# Mutating a minibinder against Chlamydia pneumoniae NusB

Target, the transcription antitermination protein NusB: MATLSPEKFSGSPISISKEFPQQKMREIILQMLYALDMAPSAEDSLVPLLMSQTAVSQKHVLVALNQTKSILEKSQELDLIIGNALKNKSFDSLDLVEKNVLRLTLFEHFYSPPINKAILIAEAIRLVKKFSYSEACPFIQAILNDIFTDSSLNENSLSI

Starting minibinder, 63 residues: MSEELSPEERERRLRRGEKLERGYKALEKFVADLKKQGYSEEEIDRLVLTGKIFVEAMAEPDE

Backbone model:
Amino acid sequence: MATLSPEKFSGSPISISKEFPQQKMREIILQMLYALDMAPSAEDSLVPLLMSQTAVSQKHVLVALNQTKSILEKSQELDLIIGNALKNKSFDSLDLVEKNVLRLTLFEHFYSPPINKAILIAEAIRLVKKFSYSEACPFIQAILNDIFTDSSLNENSLSI
Amino acid sequence: MSEELSPEERERRLRRGEKLERGYKALEKFVADLKKQGYSEEEIDRLVLTGKIFVEAMAEPDE
């Protein structure tokens, strides 16, 4: 917890620092990824959509949009990693929501400050259960386990 | 046979209904914006299909 944001209202009460929940942030990003996949010019419409749907502030929706755009900038590298981990299934046959869950998870793994791999897998499973089909969870977990244990990927940061 | 919903279940259903209402209203406005941008009816229909899935999923209570 890097910052404390006390609520200064009456009598200087003791306040617990509150940060925007990362789980909600991931859900907003996931919806943005799907929307921009289908409507690339819709960026300006996404902020009002997500603010109205989620009741989240414009500041946090803009953070989600910036991170979404960063994920899309790396999508070729991320899609290559996903495709190489697939054994009997082509990348193009993946469900769009599942594909974007994998992109988000791998982006956090390779390009964000370190997050425990077990937490990343648990979050990917939660998102698949919420937004796709729970029958895909063992498949998603297997792919992520394979990628996270491949030392060549984890030592070799994605530089492109 | 009528088993009454617990107070917690009634509150969850009310919150779900509010989230659904908000989500679908926002999706309608988004569709209107896309029409102004010139997206075709086919593009909008596919986006709406997936958008409804997100509205429904975001209305579900967190576990």

The site on NusB was mostly helical. It combined nonpolar and aromatic residues, including Leu30, Tyr34, Met38, Leu46, Leu49 and Phe131, with polar ones such as Glu27, Gln31, Ser45, Ser52 and Lys130. The binder's first helix lay along target residues Ala42 to Ser52, and its second ran from target Met38 toward Phe131.

All structures and effects on binding described here were inferred by computation, not measured. Each step mutated the template, meaning the best design up to that point.

## 1. Lysine in place of Arg46

With lysine in place of binder Arg46, predicted affinity was essentially unchanged, and the template was kept. Both residues rested against target Met38 from the second helix. The lysine variant added a backbone hydrogen bond to target Tyr34 and brought binder Leu47 against target Ala35, without evident benefit. Either long, positively charged side chain seemed adequate.

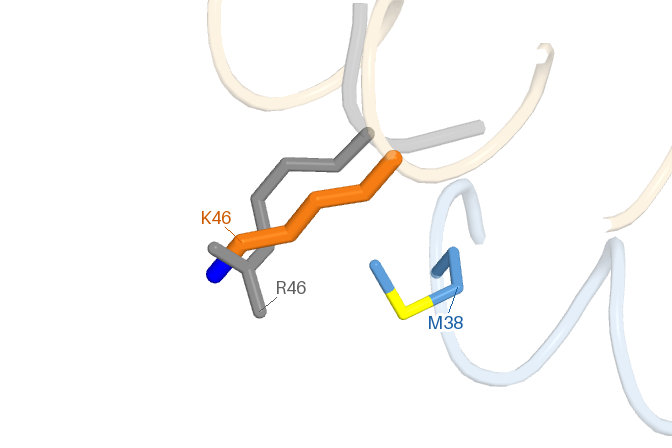
Lysine (orange) in place of binder Arg46 (gray), with target Met38 in blue. The close-ups each come from a single predicted structure, whose polar contacts are dashed; a bond that most other predictions lack is treated as absent in the text.

## 2. Glutamine in place of Arg22, phenylalanine in place of Leu47

Glutamine in place of Arg22, together with phenylalanine in place of Leu47, lowered predicted affinity, and neither was retained. In the template, first-helix Arg22 lay against target Ser52 and hydrogen-bonded to its backbone, while second-helix Leu47 met target Tyr34 and Met38. The variant could not be placed reliably. Glutamine's shorter reach or the bulk of the new ring could have been responsible.

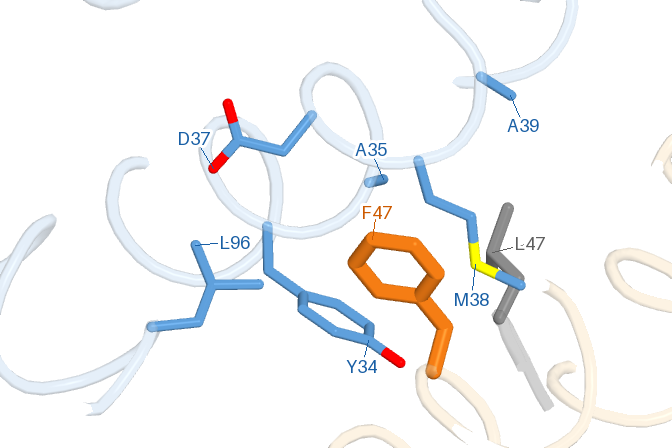
Phenylalanine in place of binder Leu47, with target residues including Tyr34, Ala35, Met38 and Ala39.

## 3. Glutamine in place of Glu60

Glutamine in place of Glu60 left predicted affinity about level, so the template stood. Neither residue made a lasting contact with NusB from this loop near the binder's C-terminus, which probably explained why removing the charge mattered little.

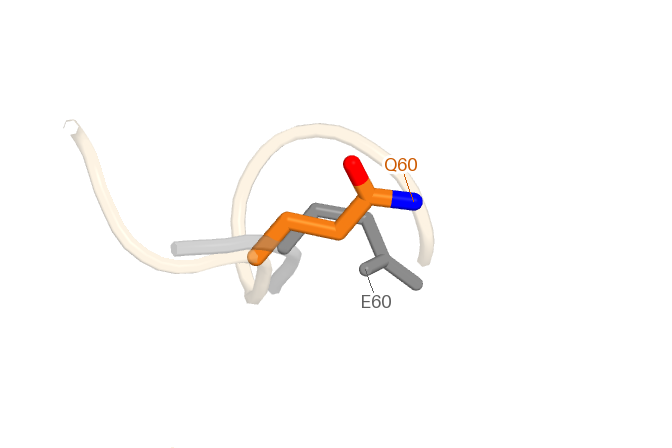
Glutamine in place of binder Glu60, with no target residue near enough to be drawn.

## 4. Aspartate in place of Phe54

Predicted affinity was far lower with aspartate in place of Phe54, and the mutation was discarded. The phenyl ring had projected from the second helix to sit among target Leu30, Gln31, Tyr34 and Phe131, and no dependable binding arrangement emerged without it. A short, charged side chain would be expected to fill this largely nonpolar space poorly and to resist losing its surrounding water.

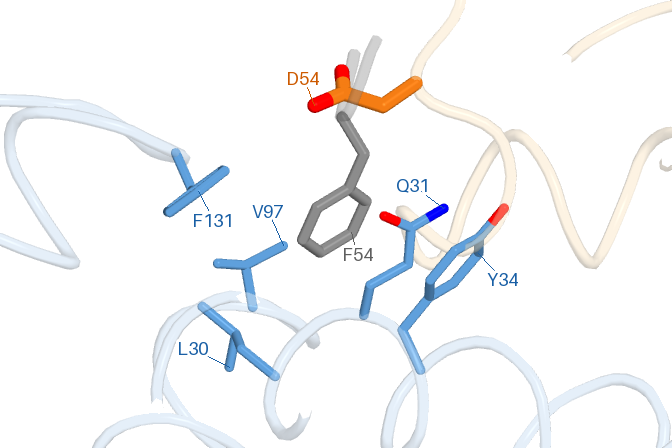
Aspartate in place of binder Phe54, overlaid on the template's pose, with target Leu30, Gln31, Tyr34 and Phe131.

## 5. Valine in place of Leu34

Valine in place of binder Leu34 gave lower predicted affinity and was not adopted. The leucine, in the first helix, had touched target Ala42, whereas the variant's position on NusB was uncertain. Valine is shorter and branches next to the backbone, so it may have fallen short of the target or made the helix less stable.

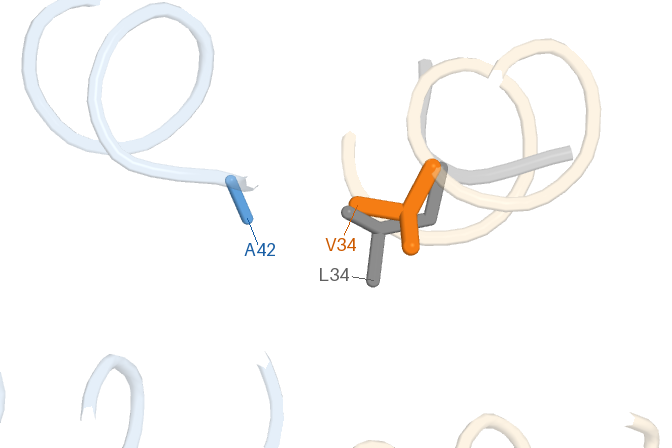
Valine in place of binder Leu34, with target Ala42.

## 6. Lysine in place of Ala26, alanine in place of Met58

Combining lysine in place of Ala26 with alanine in place of Met58 made predicted affinity much lower, and the template was unchanged. Ala26 of the first helix had sat against target Ser52, and Met58 of the second had reached target Glu27, Thr54 and Phe131. The variant yielded no trustworthy complex. Lysine may have crowded one contact while alanine hollowed out the other, but their effects could not be separated.

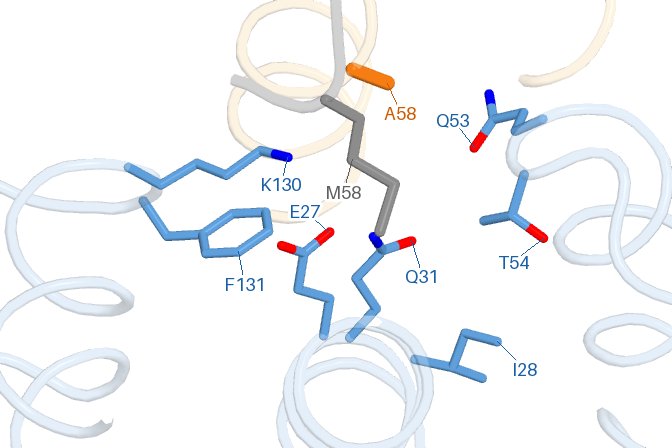
Alanine in place of binder Met58, with target residues including Glu27, Gln31, Thr54 and Phe131.

## 7. Alanine in place of Phe54

Alanine in place of Phe54 lowered predicted affinity sharply and was rejected. A methyl group could hardly span target Leu30, Gln31, Tyr34 and Phe131 as the ring had, and the binding mode became unclear. Because alanine is uncharged and suits helices, the result suggested that losing the ring was damaging even without the charge introduced in step 4.

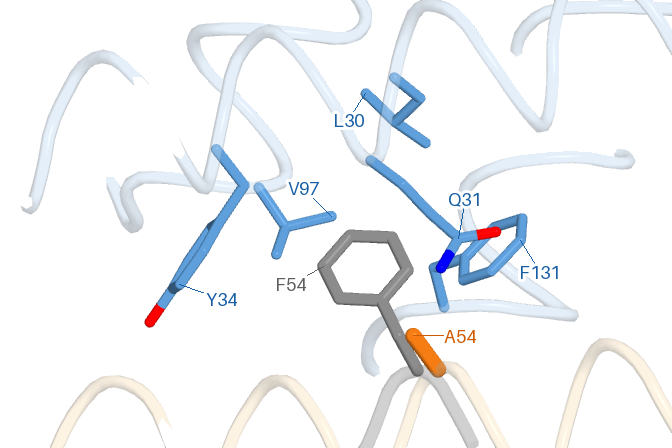
Alanine in place of binder Phe54, with target Leu30, Gln31, Tyr34 and Phe131.

## 8. Glutamate in place of Ala32, lysine in place of Gln37

With glutamate in place of Ala32 and lysine in place of Gln37, predicted affinity was higher, and both first-helix mutations entered the template. Position 32 had no persistent target contact before or after. Gln37 had hydrogen-bonded to target Ser45. Lys37 instead lay against target Ser41 and Ala42, bonded to the Ser41 backbone and formed a salt bridge with target Asp44. Its length and complementary charge offered a plausible explanation, although neither mutation was tested alone.

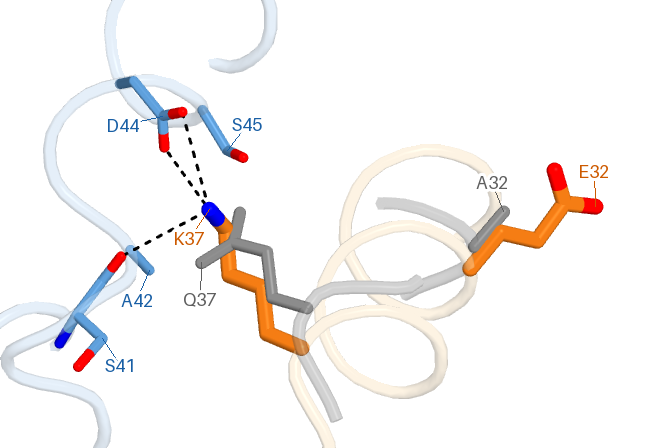
Lysine in place of binder Gln37 and glutamate in place of Ala32, with target Ser41, Ala42, Asp44 and Ser45.

## 9. Glutamate in place of Ala26, serine in place of Asp33

Glutamate in place of Ala26 and serine in place of Asp33 produced far lower predicted affinity, and both were dropped. In the template's first helix, Ala26 grazed target Leu49, Ser52 and Gln53, and Asp33 hydrogen-bonded to target Ser45. The variant's contacts could not be established. As in step 6, a long, charged residue may have fitted badly at position 26, but in both steps a second mutation clouded the inference.

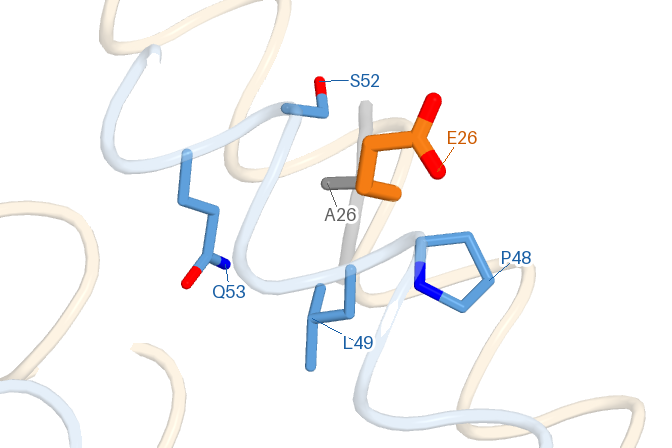
Glutamate in place of binder Ala26, with target Pro48, Leu49, Ser52 and Gln53.

## 10. Phenylalanine in place of Tyr39

Phenylalanine in place of Tyr39 gave much higher predicted affinity and was carried forward. From the loop between the binder's helices, tyrosine had contacted target Ala39 and Ser41 and hydrogen-bonded to the Ser41 backbone. Phenylalanine settled against target Ser41 and Ala42.

Other contacts shifted too. Binder Arg22 reached target Ala55, binder Leu47 reached target Ala35, and binder Lys37 exchanged its contacts with target Ser41 for a hydrogen bond to Ser45. Binder Phe30 lost touch with target Ala42. Removing the hydroxyl may have spared the cost of burying a polar group and let the whole binder seat more favorably.

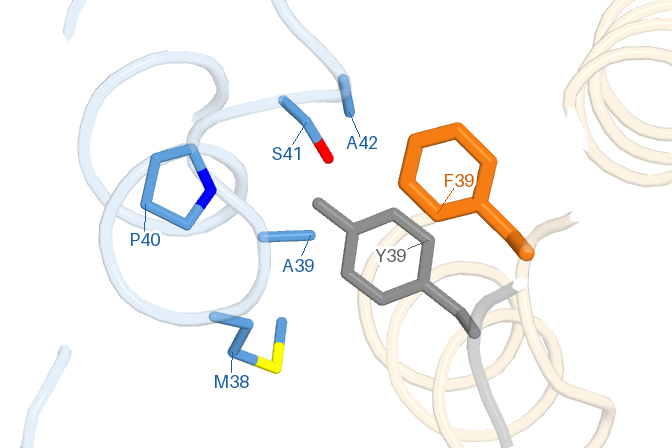
Phenylalanine in place of binder Tyr39, with target residues Met38 through Ala42.

## 11. Glutamate in place of Leu47, phenylalanine in place of Met58

Much lower predicted affinity followed from glutamate in place of Leu47 and phenylalanine in place of Met58, so the template was retained. Along the second helix, Leu47 had covered target Ala35, Met38 and Ala39, and Met58 had met target Glu27 and Phe131. No reliable complex was obtained. A charge on that nonpolar patch, a rigid ring where flexible methionine had fitted, or both could have caused the loss.

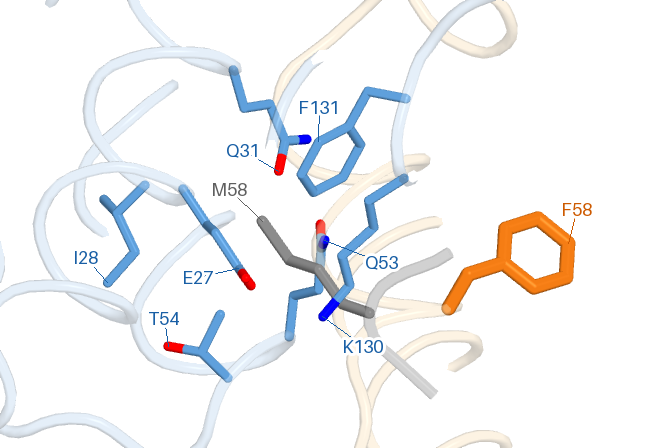
Phenylalanine in place of binder Met58, overlaid on the template's pose, with target residues including Glu27, Gln31 and Phe131.

## 12. Alanine in place of Asp45, tyrosine in place of Ile53

Alanine in place of Asp45, paired with tyrosine in place of Ile53, raised predicted affinity, and this variant became the template. Both positions lay in the second helix. Ile53 had only brushed target Phe131, whereas tyrosine rested against it and hydrogen-bonded to its backbone. Binder Asp62 also gained a salt bridge with target Arg126. Position 45 had no stable target contact in either design, but alanine may have steadied the helix, so the gain could not be assigned to tyrosine alone.

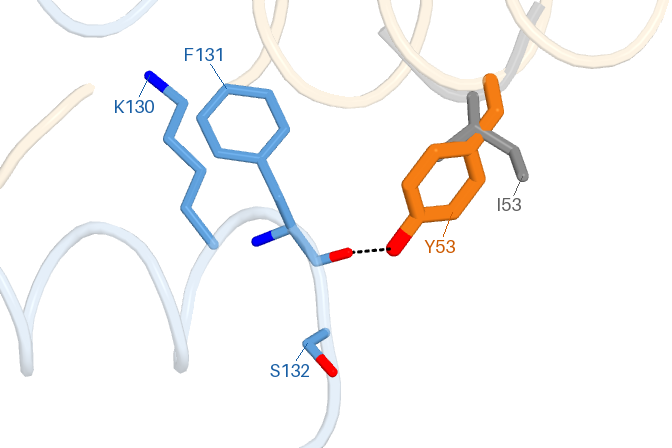
Tyrosine in place of binder Ile53, with target Lys130, Phe131 and Ser132.

## 13. Alanine in place of Gly51

Predicted affinity hardly moved with alanine in place of Gly51, and the template kept its glycine. This second-helix position skimmed target Gln31 in both designs. Alanine added a faint contact with target Leu49, while binder Leu27 lost its contact with that residue. The methyl group appeared to be tolerated without net benefit.

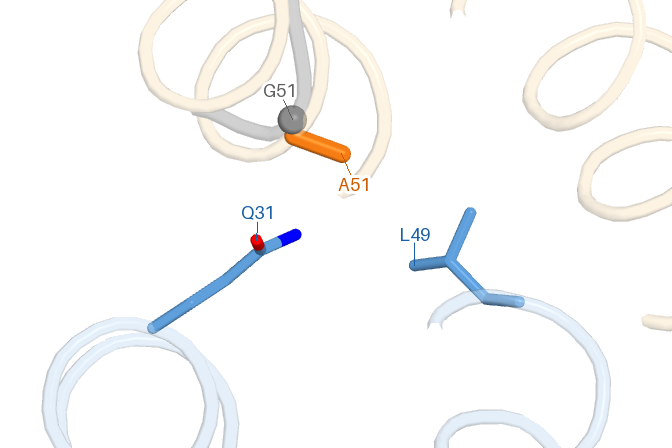
Alanine in place of binder Gly51, with target Gln31 and Leu49.

## 14. Tyrosine in place of Phe54

Tyrosine in place of Phe54 resulted in far lower predicted affinity and was set aside. Only a hydroxyl was added to the ring that lay among target Leu30, Gln31, Tyr34 and Phe131, yet the variant had no well-defined placement. The pocket probably lacked either room or a hydrogen-bonding partner for that group. With steps 4 and 7, this pointed to a need for both the shape and the nonpolar character of phenylalanine.

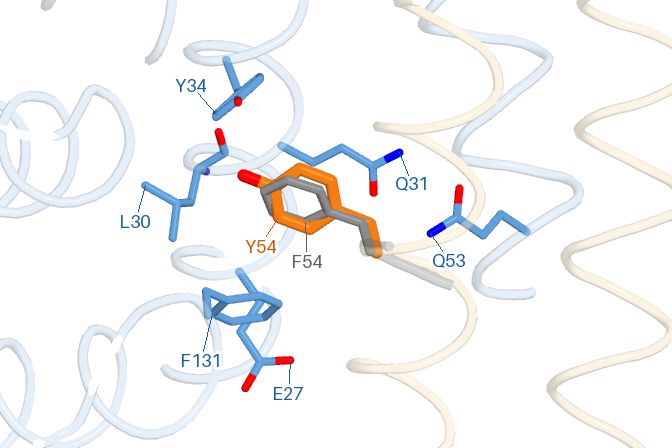
Tyrosine in place of binder Phe54, overlaid on the template's pose, with target residues including Leu30, Gln31, Tyr34 and Phe131.

## 15. Proline in place of Thr50

With proline in place of Thr50, predicted affinity was lower, and threonine stayed. It had contacted target Tyr34 and Met38, but proline reached only Tyr34. Proline also lacks the amide hydrogen needed for helical hydrogen bonding and may have distorted the second helix.

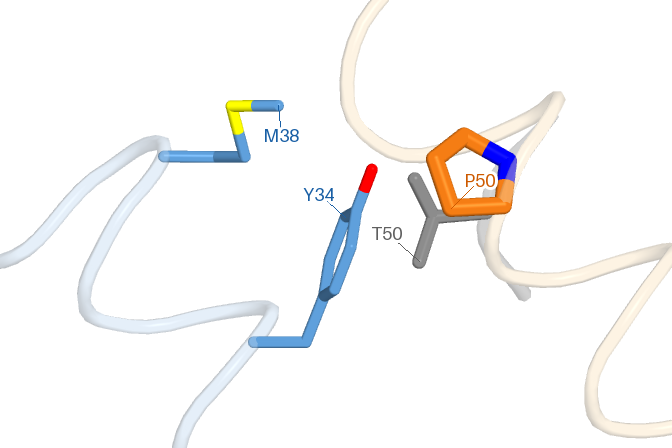
Proline in place of binder Thr50, with target Tyr34 and Met38.

## 16. Isoleucine in place of Leu34, glutamate in place of Asp62

Isoleucine in place of Leu34 and glutamate in place of Asp62 lowered predicted affinity greatly, and neither was kept. Leu34 had lightly touched target Ala42 and Ser45, of which isoleucine retained only Ser45. In the binder's tail, Glu62 kept the salt bridge to target Lys130 but lost the one to Arg126, and it remained near the like charge of target Glu27. Binder Leu27 also parted from target Leu49, and binder Thr50 from target Met38. These modest losses may have added up, though they did not clearly explain so large a drop.

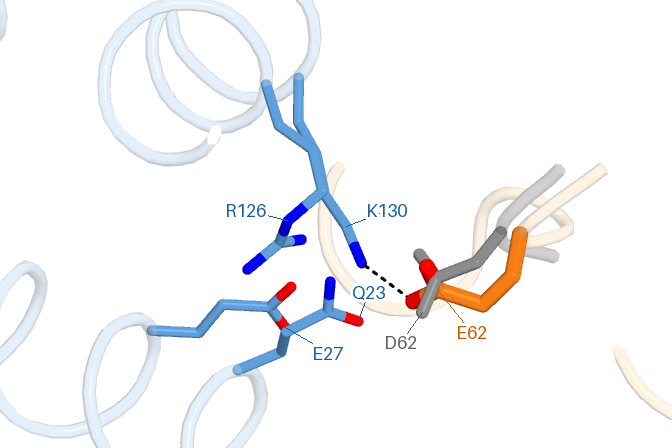
Glutamate in place of binder Asp62, with target Gln23, Glu27, Arg126 and Lys130.

## 17. Methionine in place of Leu27, leucine in place of Lys37

For methionine in place of Leu27 with leucine in place of Lys37, predicted affinity was far lower, and the template stood. In the first helix, Leu27 had leaned on target Leu49, and Lys37 had hydrogen-bonded to target Ser45. How the variant would sit on NusB remained unresolved. A leucine side chain cannot form that bond, and methionine is more flexible than the residue it replaced, so either mutation may have contributed.

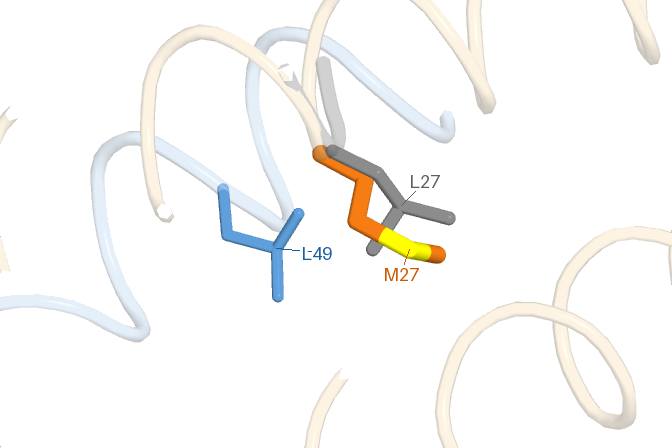
Methionine in place of binder Leu27, overlaid on the template's pose, with target Leu49.

## The resulting design

The best design overall came from step 12: MSEELSPEERERRLRRGEKLERGYKALEKFVEDLKKKGFSEEEIARLVLTGKYFVEAMAEPDE

It carried Glu32, Lys37, Phe39, Ala45 and Tyr53. Its predicted affinity was far higher than that of the starting minibinder, and its interface was modelled with confidence.

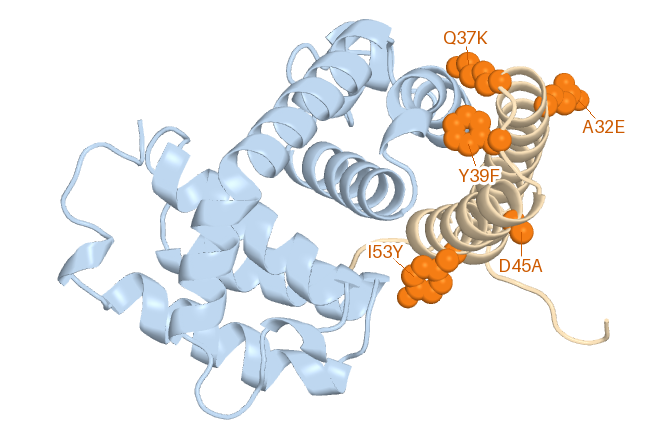
The final complex, with NusB in pale blue, the binder in pale orange and the side chains that differ from the start as orange spheres.

## What NusB wants from a binder

Most clearly, the predictions favored phenylalanine at binder position 54, set among target Leu30, Gln31, Tyr34 and Phe131. Around it, the preferred design placed nonpolar Leu47 over target Ala35, Met38 and Ala39, Thr50 against target Tyr34 and Met38, and both flexible Met58 and hydrogen-bonding Tyr53 against target Phe131. Its short, acidic Asp62 paired with target Arg126 and Lys130.

In the binder's connecting loop, the predictions favored a ring without a hydroxyl at position 39. Along the first helix, they favored a design with hydrophobic Leu27 and Phe30 against target Leu49, long Arg22 and small Ala26 beside target Ser52 and Gln53, and polar Asp33 and Lys37 bonded to target Ser45. Many of these preferences rested on paired mutations or modelled contacts alone.

The predictions argued against a small, charged or hydroxyl-bearing residue at binder position 54, proline at 50 and valine at 34. Less certainly, they disfavored long, charged side chains at 26, charge or extra bulk at 47, and a much smaller or more rigid residue at 58. Conservative mutations at binder positions 46, 51 and 60 made little predicted difference.